Sequence changes in an antibody Fv against biotin carboxyl carrier protein

The target was the biotin carboxyl carrier protein subunit of acetyl-CoA carboxylase from Gammaproteobacteria.

Target sequence: MELDISTHVSGQIWKLEVSEGEMVSKEQIICIVECMKMEIPIVAAESGHLKCWHVSEQDSVIEGQSIGVLVKGV

Starting Fv, numbered sequentially along each chain: VH: QVQLVQSGAEVKKPGASVKVSCKVSGYTFGDYNLHWVRQAPGKGLEWMGGFLPKIGKTIYAQKFQGRVTMTEDTSTDTAYMELSSLRSEDTAVYYCATFYVDEDDDSRSVPWGRGTLVTVSS VL: QSALTQPPSASGSPGQSVTISCTGTSSDGGGLLSVSWYQQHPGKAPKLMIYEDSDRPSGVPDRFSGSKSGNTASLTVSGLQAEDEADYYCSSIGDNGKDLVFGTGTKVTVL

This is the structural model for those sequences.
């Protein structure tokens, strides 16, 4: 099953911590968004593999925006 | 019911290659990730790599990078693992396995293949 | 990259409990991630007993329980029965997210 990765804050993509195809575990930090000079982590909702990012580091994002896709299952 | 049916035992000489097959039945081949795990006699389990059909990628364990090739034939629902430059320490039972099911079956696993013994001897 | 550390053996009498530890070798601060436990009887393929640290697949008795704290995971087999005599392996996602790592294995004997 594919799951949408969304940011819960508006800001700028500071860091993409995982690359496409990498395994991730539930609650692992996968992306950091800079919001108001704060580094806000975005975590994996489920264990699985990162399919793709829709964004790059330095991109501006808004609250609720889809930033990537996670496929459940290791 | 999903089954993973593996090819038969093989005897190889050092330096040769072996190609083990794993036929999937009971589901569409692209529904689940497929992994290869080996076990030397009297030893533990060792992950070799896997095919991630929903991502369209194959990942290899770092230890086997450069020696292992994993391929798939979707017309026959069959996965293959080929290991080259065989050594005596590659003697093992080679398993194909699906660890994870889709969201509708999160609480279930698929039984592993029964294993394929590959013996590497002079 | 290195196998997860498990004790080589554990034993208990019927009806007792045994607990098997699984310890990561991460020197860089990563813990165990997405721990699974597998049971293997002689001559058979492994069978999944626990996944995602503590979840049981359908059909696995609730006397098998898993837990994890930091860099150590545990499998507890309570109400030990003769058929529980087997080898047990843990697994975790590796620190780099690219490998799956198995433990060294524990032989459980029912006395």
């Amino acid at each position: 099953m594919e799951l949408d990765i969304s940011t819960h804050v508006s800001g700028q993509i500071w860091k993409l911590e995982v690359s496409e195809g990498e395994m991730v575990s539930k609650e692992q930090i996968i992306c950091i968004v800079e919001c108001m000079k704060m580094e806000i982590p975005i975590v994996a909702a489920e264990s699985g593999h990162l399919k793709c990012w829709h964004v790059s580091e330095q991109d501006s994002v808004i609250e609720g925006q889809s930033i990537g896709v996670l496929v459940k299952g290791v | 019911q999903v089954q993973l049916v593996q090819s038969g035992a093989e005897v190889k000489k050092p330096g040769a290659s072996v190609k083990v097959s794993c036929k999937v039945s009971g589901y569409t081949f692209g529904d689940y990730n497929l992994h290869w795990v080996r076990q030397a006699p009297g030893k533990g389990l060792e992950w070799m790599g896997g095919f991630l059909p929903k991502i369209g990628k194959t990942i290899y364990a770092q230890k086997f990078q450069g020696r292992v090739t994993m391929t798939e034939d979707t017309s026959t629902d069959t996965a293959y693992m080929e290991l080259s430059s065989l050594r005596s320490e590659d003697t093992a039972v080679y398993y194909c396995a699906t660890f994870y099911v889709d969201e509708d079956d999160d609480s279930r696993s698929v039984p592993w293949g029964r294993g394929t013994l590959v013996t590497v001897s002079s | 990259q290195s196998a997860l550390t498990q004790p080589p053996s554990a034993s208990g009498s019927p009806g007792q409990s045994v607990t098997i530890s699984c310890t990561g070798t991460s020197s860089d601060g990563g813990g165990l991630l997405s721990v699974s436990w597998y049971q293997q009887h002689p001559g058979k393929a492994p069978k999944l007993m626990i996944y995602e640290d503590s979840d049981r697949p359908s059909g696995v008795p609730d006397r098998f329980s898993g837990s994890k704290s930091g860099n150590t995971a545990s499998l507890t087999v309570s109400g030990l029965q003769a058929e529980d005599e087997a080898d047990y392996y843990c697994s975790s996602i590796g620190d780099n997210g690219k490998d799956l790592v198995f433990g060294t294995g524990t032989k459980v004997t029912v006395l």

All structures and binding effects described here were predicted by computation, and none was measured.

1. With light G97R, predicted affinity for the target stayed about level. In CDR-L3, light G97 made a backbone-to-backbone hydrogen bond with target M23. Arginine kept that bond and added packing on target E22, but light I93 lost contact with target S25. Gain and loss may have cancelled, and the starting design remained the incumbent.

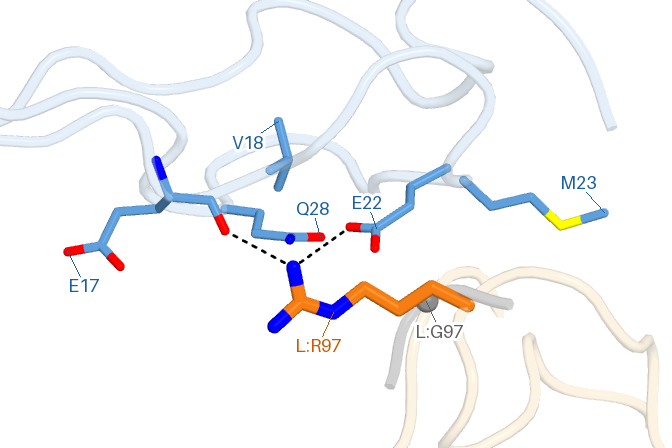
Light G97R near target E22, M23 and Q28, with the old side chain in gray, the new one in orange and target residues in blue. Each close-up shows one of several predicted models, with close polar atoms joined by dashes; some don't hold up in repeat predictions, and the text doesn't count them.

2. When heavy L52Y and light L100I were put into the binder, computed affinity rose. In CDR-H2, tyrosine lay against target H49 as leucine had, and its aromatic ring may have suited the histidine better. In CDR-L3, isoleucine packed on target M23, which leucine had only grazed. Heavy I55 and K57 also reached target G21, and heavy E103 formed a salt bridge with target K72. Neither change could be credited alone, and both were carried forward.

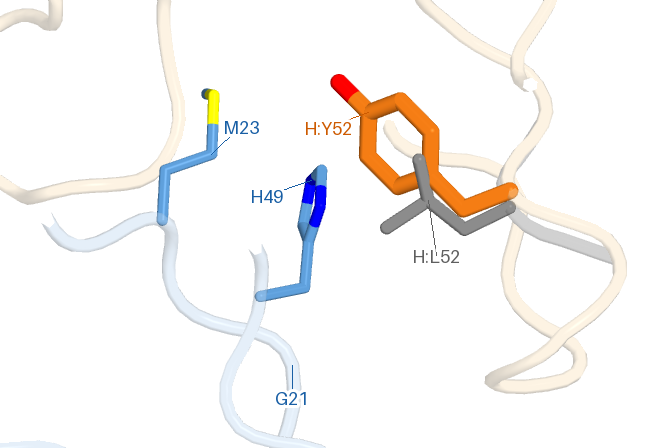
Heavy L52Y with target G21, M23 and H49.

3. Heavy K54L, light L33K and light D99T together rendered the binder more potent in prediction. Heavy L54 in CDR-H2 kept the contact with target V71, now pairing two nonpolar side chains. Light residue 33 in CDR-L1 moved from target S25 to Q28, while light residue 99 in CDR-L3 still only brushed target M23. Heavy N33 traded a hydrogen bond to the target G73 backbone for one to H49. Heavy I55 lost target V71, and heavy K57 lost target G21. This mutant became the incumbent, with the share of each change unresolved.

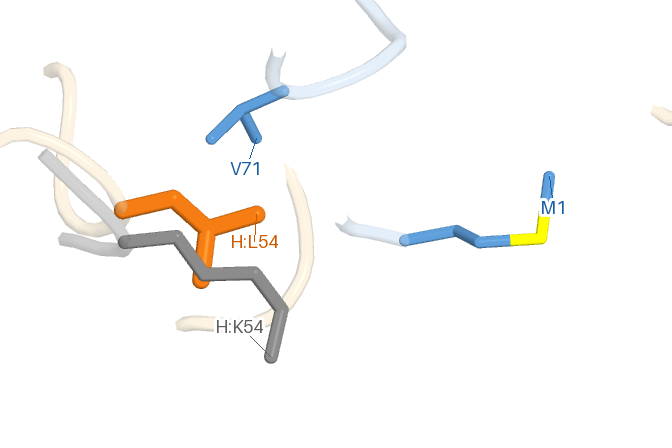
Heavy K54L with target M1 and V71.

4. Once heavy Y52T and light K98M were introduced, the target was predicted to be held more weakly. Threonine still touched target H49, but heavy I55 lost target G21. In CDR-L3, methionine packed on target G21 and E22, whereas lysine had only skimmed M23. Heavy F99 and light I93 also gained target V74. Losing the aromatic ring may have outweighed these additions, although the changes were not separated. Neither was kept.

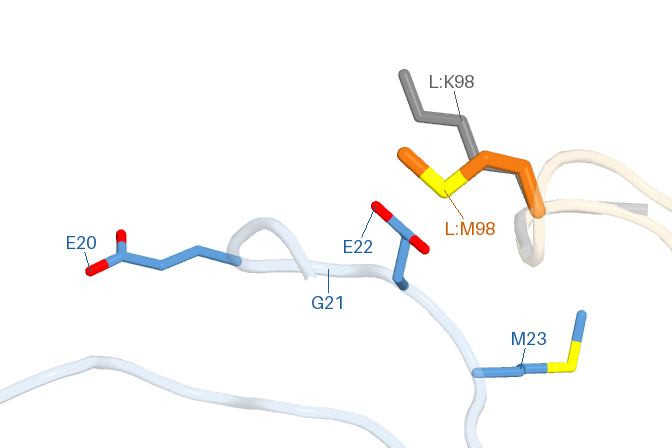
Light K98M with target E20, G21, E22 and M23.

5. The binder bearing light G97Y was modelled to engage the target less tightly than the incumbent. Tyrosine preserved the backbone bond with target M23 and rested on E22. Further contacts appeared, including heavy Y52 with target M23 and light I93 with target S25. These gains did not explain the decline, and the change was dropped.

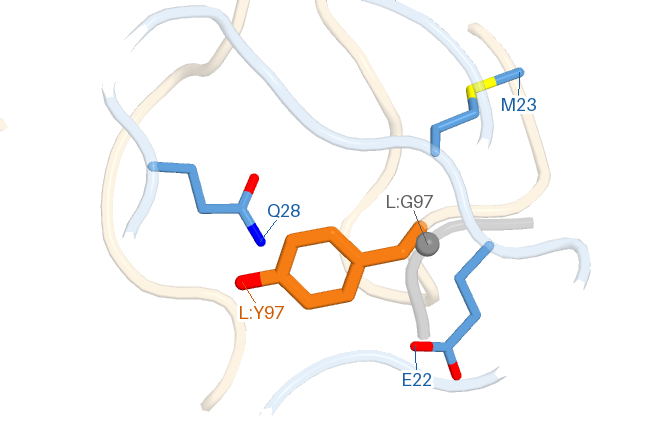
Light G97Y with target E22, M23 and Q28.

6. Heavy Y52S made predicted binding far worse. Tyrosine had packed on target H49, but the serine mutant could not be placed reliably on the target, so its contacts were unknown. This isolated change suggested that a small polar side chain could not replace the broad surface of the ring. Heavy Y52 was retained.

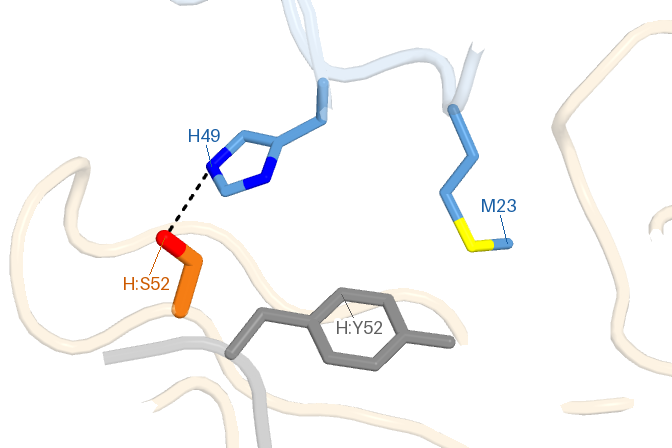
Heavy Y52S with target M23 and H49.

7. With light K98Y, expected affinity was about unchanged. Tyrosine replaced a marginal contact with target M23 by packing on G21 and E22, and heavy Y52 gained target M23. As with methionine earlier, covering this patch from light position 98 brought no evident benefit. The incumbent stood.

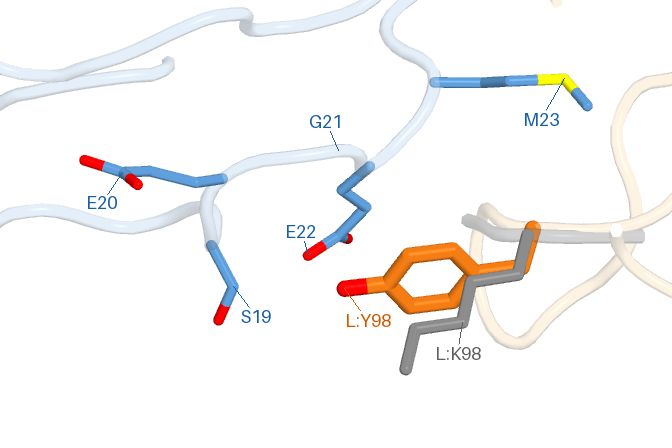
Light K98Y with target G21, E22 and M23.

8. When light K33L, T99D and I100L were put into the binder, computed affinity fell. All three restored starting residues. Light residue 33 returned from target Q28 to S25, while light residues 99 and 100 met target M23 much as before. Heavy N33 exchanged target H49 for the G73 backbone, and heavy I55 and K57 regained target V71 and G21, respectively. This reversed the shifts of mutant 3 despite the presence of heavy L54, suggesting that the light chain influenced how the heavy chain sat. Light K33, T99 and I100 were retained as a group.

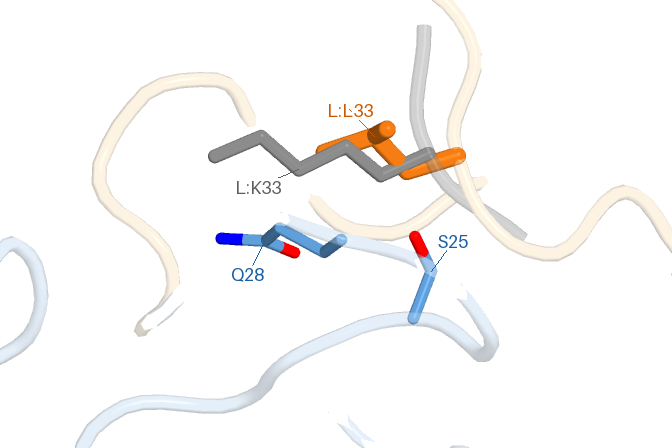
Light K33L with target S25 and Q28.

9. Heavy Y52L, light N96P and light G97R rendered the binder far less potent in prediction. In the incumbent, these positions respectively packed on target H49, grazed E22 and bonded to the M23 backbone. The mutant gave no dependable bound structure. Light G97R had been tolerated in the starting design, so loss of the ring or a proline constraint on CDR-L3 seemed likelier causes. All three changes were discarded.

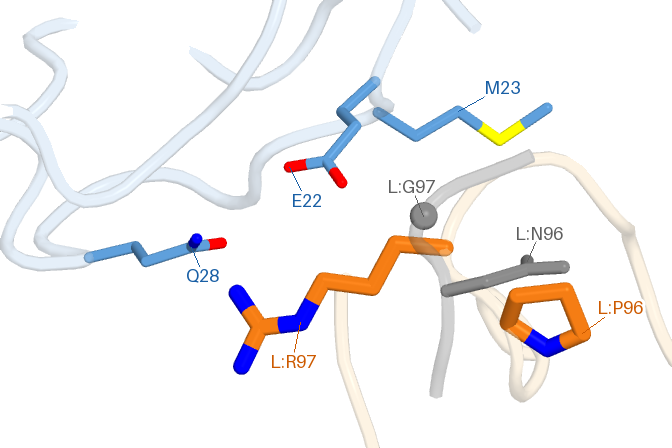
Light G97R and N96P with target E22, M23 and Q28.

10. Once light G97S was introduced, the target was predicted to be held more tightly. Serine kept the backbone bond with target M23 and added packing on E22. Heavy Y52 gained target M23 and light S34 formed a hydrogen bond to target S47, although heavy E103 approached the like charge of target E46. Arginine and tyrosine had also reached target E22 without benefit, so the advantage may have come from serine's compact size. The change was carried forward.

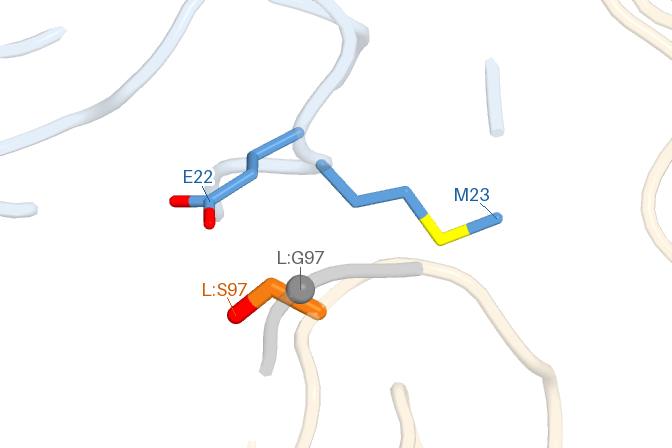
Light G97S with target E22 and M23.

11. The binder bearing heavy E103H was modelled to engage the target far less tightly than the incumbent. In CDR-H3, glutamate had formed a salt bridge with target K72 while lying near E46. Histidine made no persistent contact. Heavy Y32, I55 and K57 gained packing on target M1, V71 and G21, respectively, without compensating. The salt bridge was probably worth more than the nearby repulsion cost, and heavy E103 stayed.

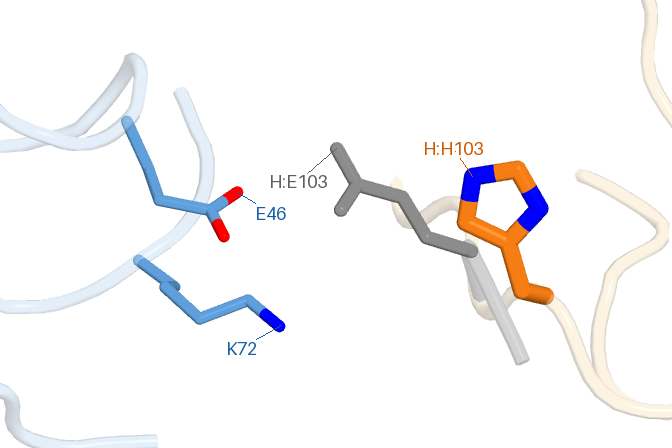
Heavy E103H with target E46 and K72.

12. Heavy Y52L with heavy E103A made computed binding far worse. Leucine kept target H49 but lost M23, and alanine had no lasting contact in place of the salt bridge to target K72. Heavy I55 regained target V71. The result agreed with earlier losses at both positions but could not be divided between them. The incumbent was unchanged.

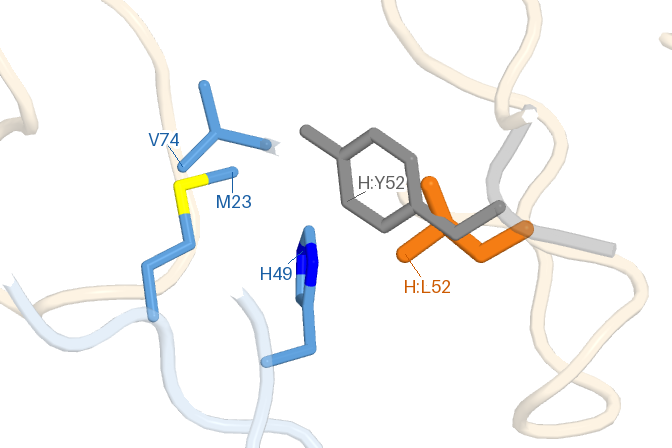
Heavy Y52L with target M23, H49 and V74.

13. With light S34A, predicted affinity increased. In CDR-L1, serine had formed a hydrogen bond to target S47, whereas alanine only brushed S25 and S47. The contacts did not explain the gain. One possibility was that the bond had not repaid the cost of stripping water from the hydroxyl. This mutant became the incumbent.

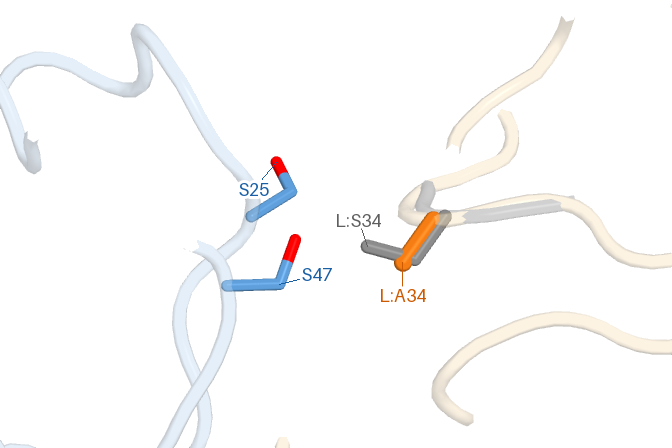
Light S34A with target S25 and S47.

14. Once heavy N33G and L54Y were introduced, the target was expected to be held far more weakly. Heavy N33 in CDR-H1 had formed hydrogen bonds to target H49 and the backbone of G73 and V74, and had packed on V74. Glycine sustained none of this. Heavy Y54 kept target V71 and added packing and a hydrogen bond to H49. Loosening the grip on the target's C-terminal end was the likelier cause, though it was not isolated. Neither change was kept.

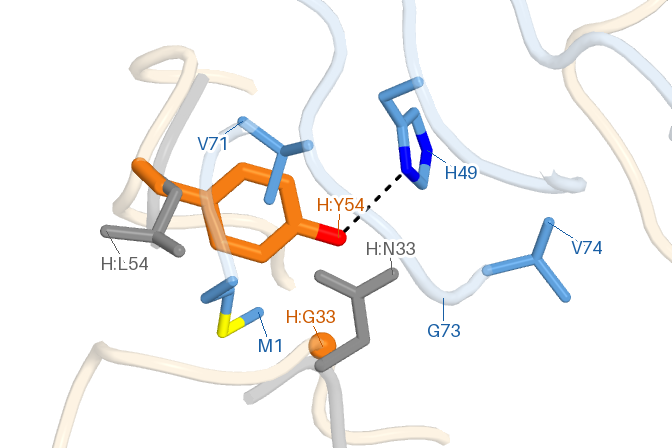
Heavy L54Y and N33G with target H49, V71, G73 and V74.

15. Light S97W rendered the binder far less potent in prediction. The backbone bond with target M23 survived, but tryptophan lay on target V24 and Q28 instead of E22, and light K33 lost target S25. New contacts elsewhere, including heavy Y100 with target K72, did not compensate. Together with light G97Y, this suggested that rigid aromatic bulk fitted here less well than serine or flexible arginine. Light S97 was retained.

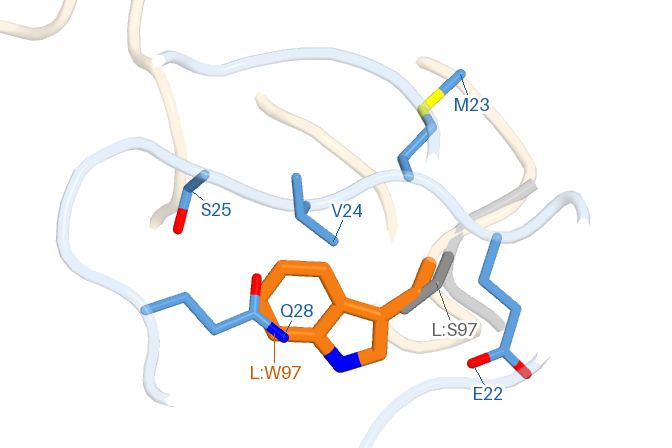
Light S97W with target E22, M23, V24, S25 and Q28.

16. The binder bearing light T99P was modelled to engage the target far less tightly than the incumbent. Proline packed on target M23, which threonine had scarcely reached, and light E52, I93 and N96 gained packing as well. However, heavy N33 lost its bond to target H49 and its packing on V74, and heavy Y52 lost target M23. Proline may have reshaped CDR-L3 at the expense of the heavy chain's contacts. The change was dropped.

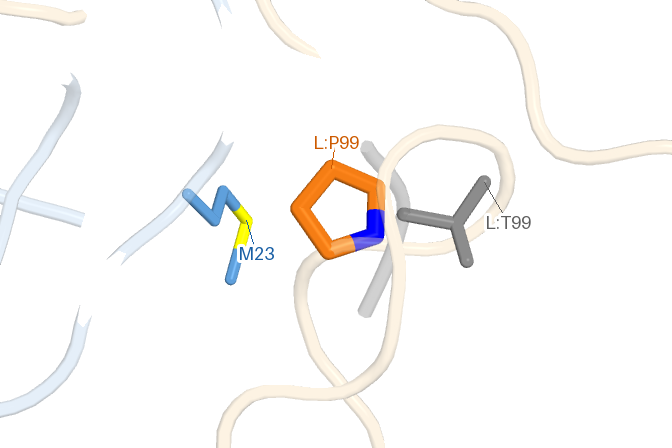
Light T99P with target M23.

The best design overall was mutant 13, which carried heavy L52Y and K54L and light L33K, S34A, G97S, D99T and L100I. It was predicted to bind far better than the starting Fv, and its interface was modelled with moderate confidence.

Final sequence: VH: QVQLVQSGAEVKKPGASVKVSCKVSGYTFGDYNLHWVRQAPGKGLEWMGGFYPLIGKTIYAQKFQGRVTMTEDTSTDTAYMELSSLRSEDTAVYYCATFYVDEDDDSRSVPWGRGTLVTVSS VL: QSALTQPPSASGSPGQSVTISCTGTSSDGGGLKAVSWYQQHPGKAPKLMIYEDSDRPSGVPDRFSGSKSGNTASLTVSGLQAEDEADYYCSSIGDNSKTIVFGTGTKVTVL

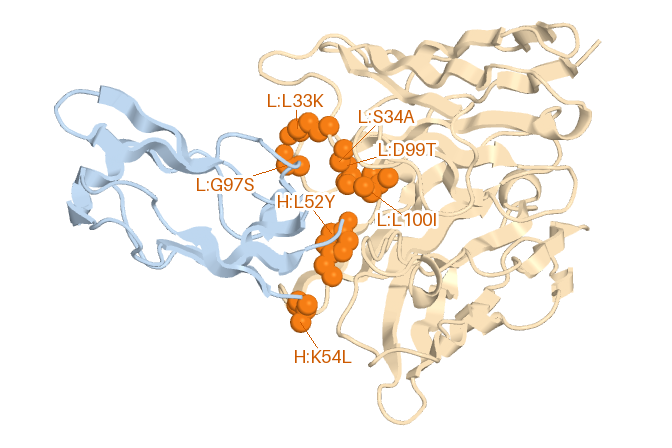
The final complex, with the target in pale blue, the binder in pale orange and side chains that differ from the start as orange spheres.

On the heavy chain, the predictions favored polar N33 and H35 for hydrogen bonds to the target's C-terminal backbone, and aromatic Y52 against target M23 and H49. Nonpolar heavy L54 covered target V71, and heavy I55 covered target G21, H49 and K51. Acidic heavy E103 was also favored, although its salt bridge to target K72 came and went and was absent from the final model.

On the light chain, the predictions favored a compact S97, with its backbone bonded to target M23, and a small nonpolar A34. Light I93 and I100 supplied aliphatic packing on target M23, and light E52 bonded to target S47. Light K33, T99 and I100 were supported as a group.

The predictions disfavored small polar residues at heavy 52, loss of the acid at heavy 103, aromatic residues at light 97, proline at light 99 and, probably, removal of the heavy N33 side chain. Added contacts alone were a poor guide, since several mutants gained packing while losing predicted affinity.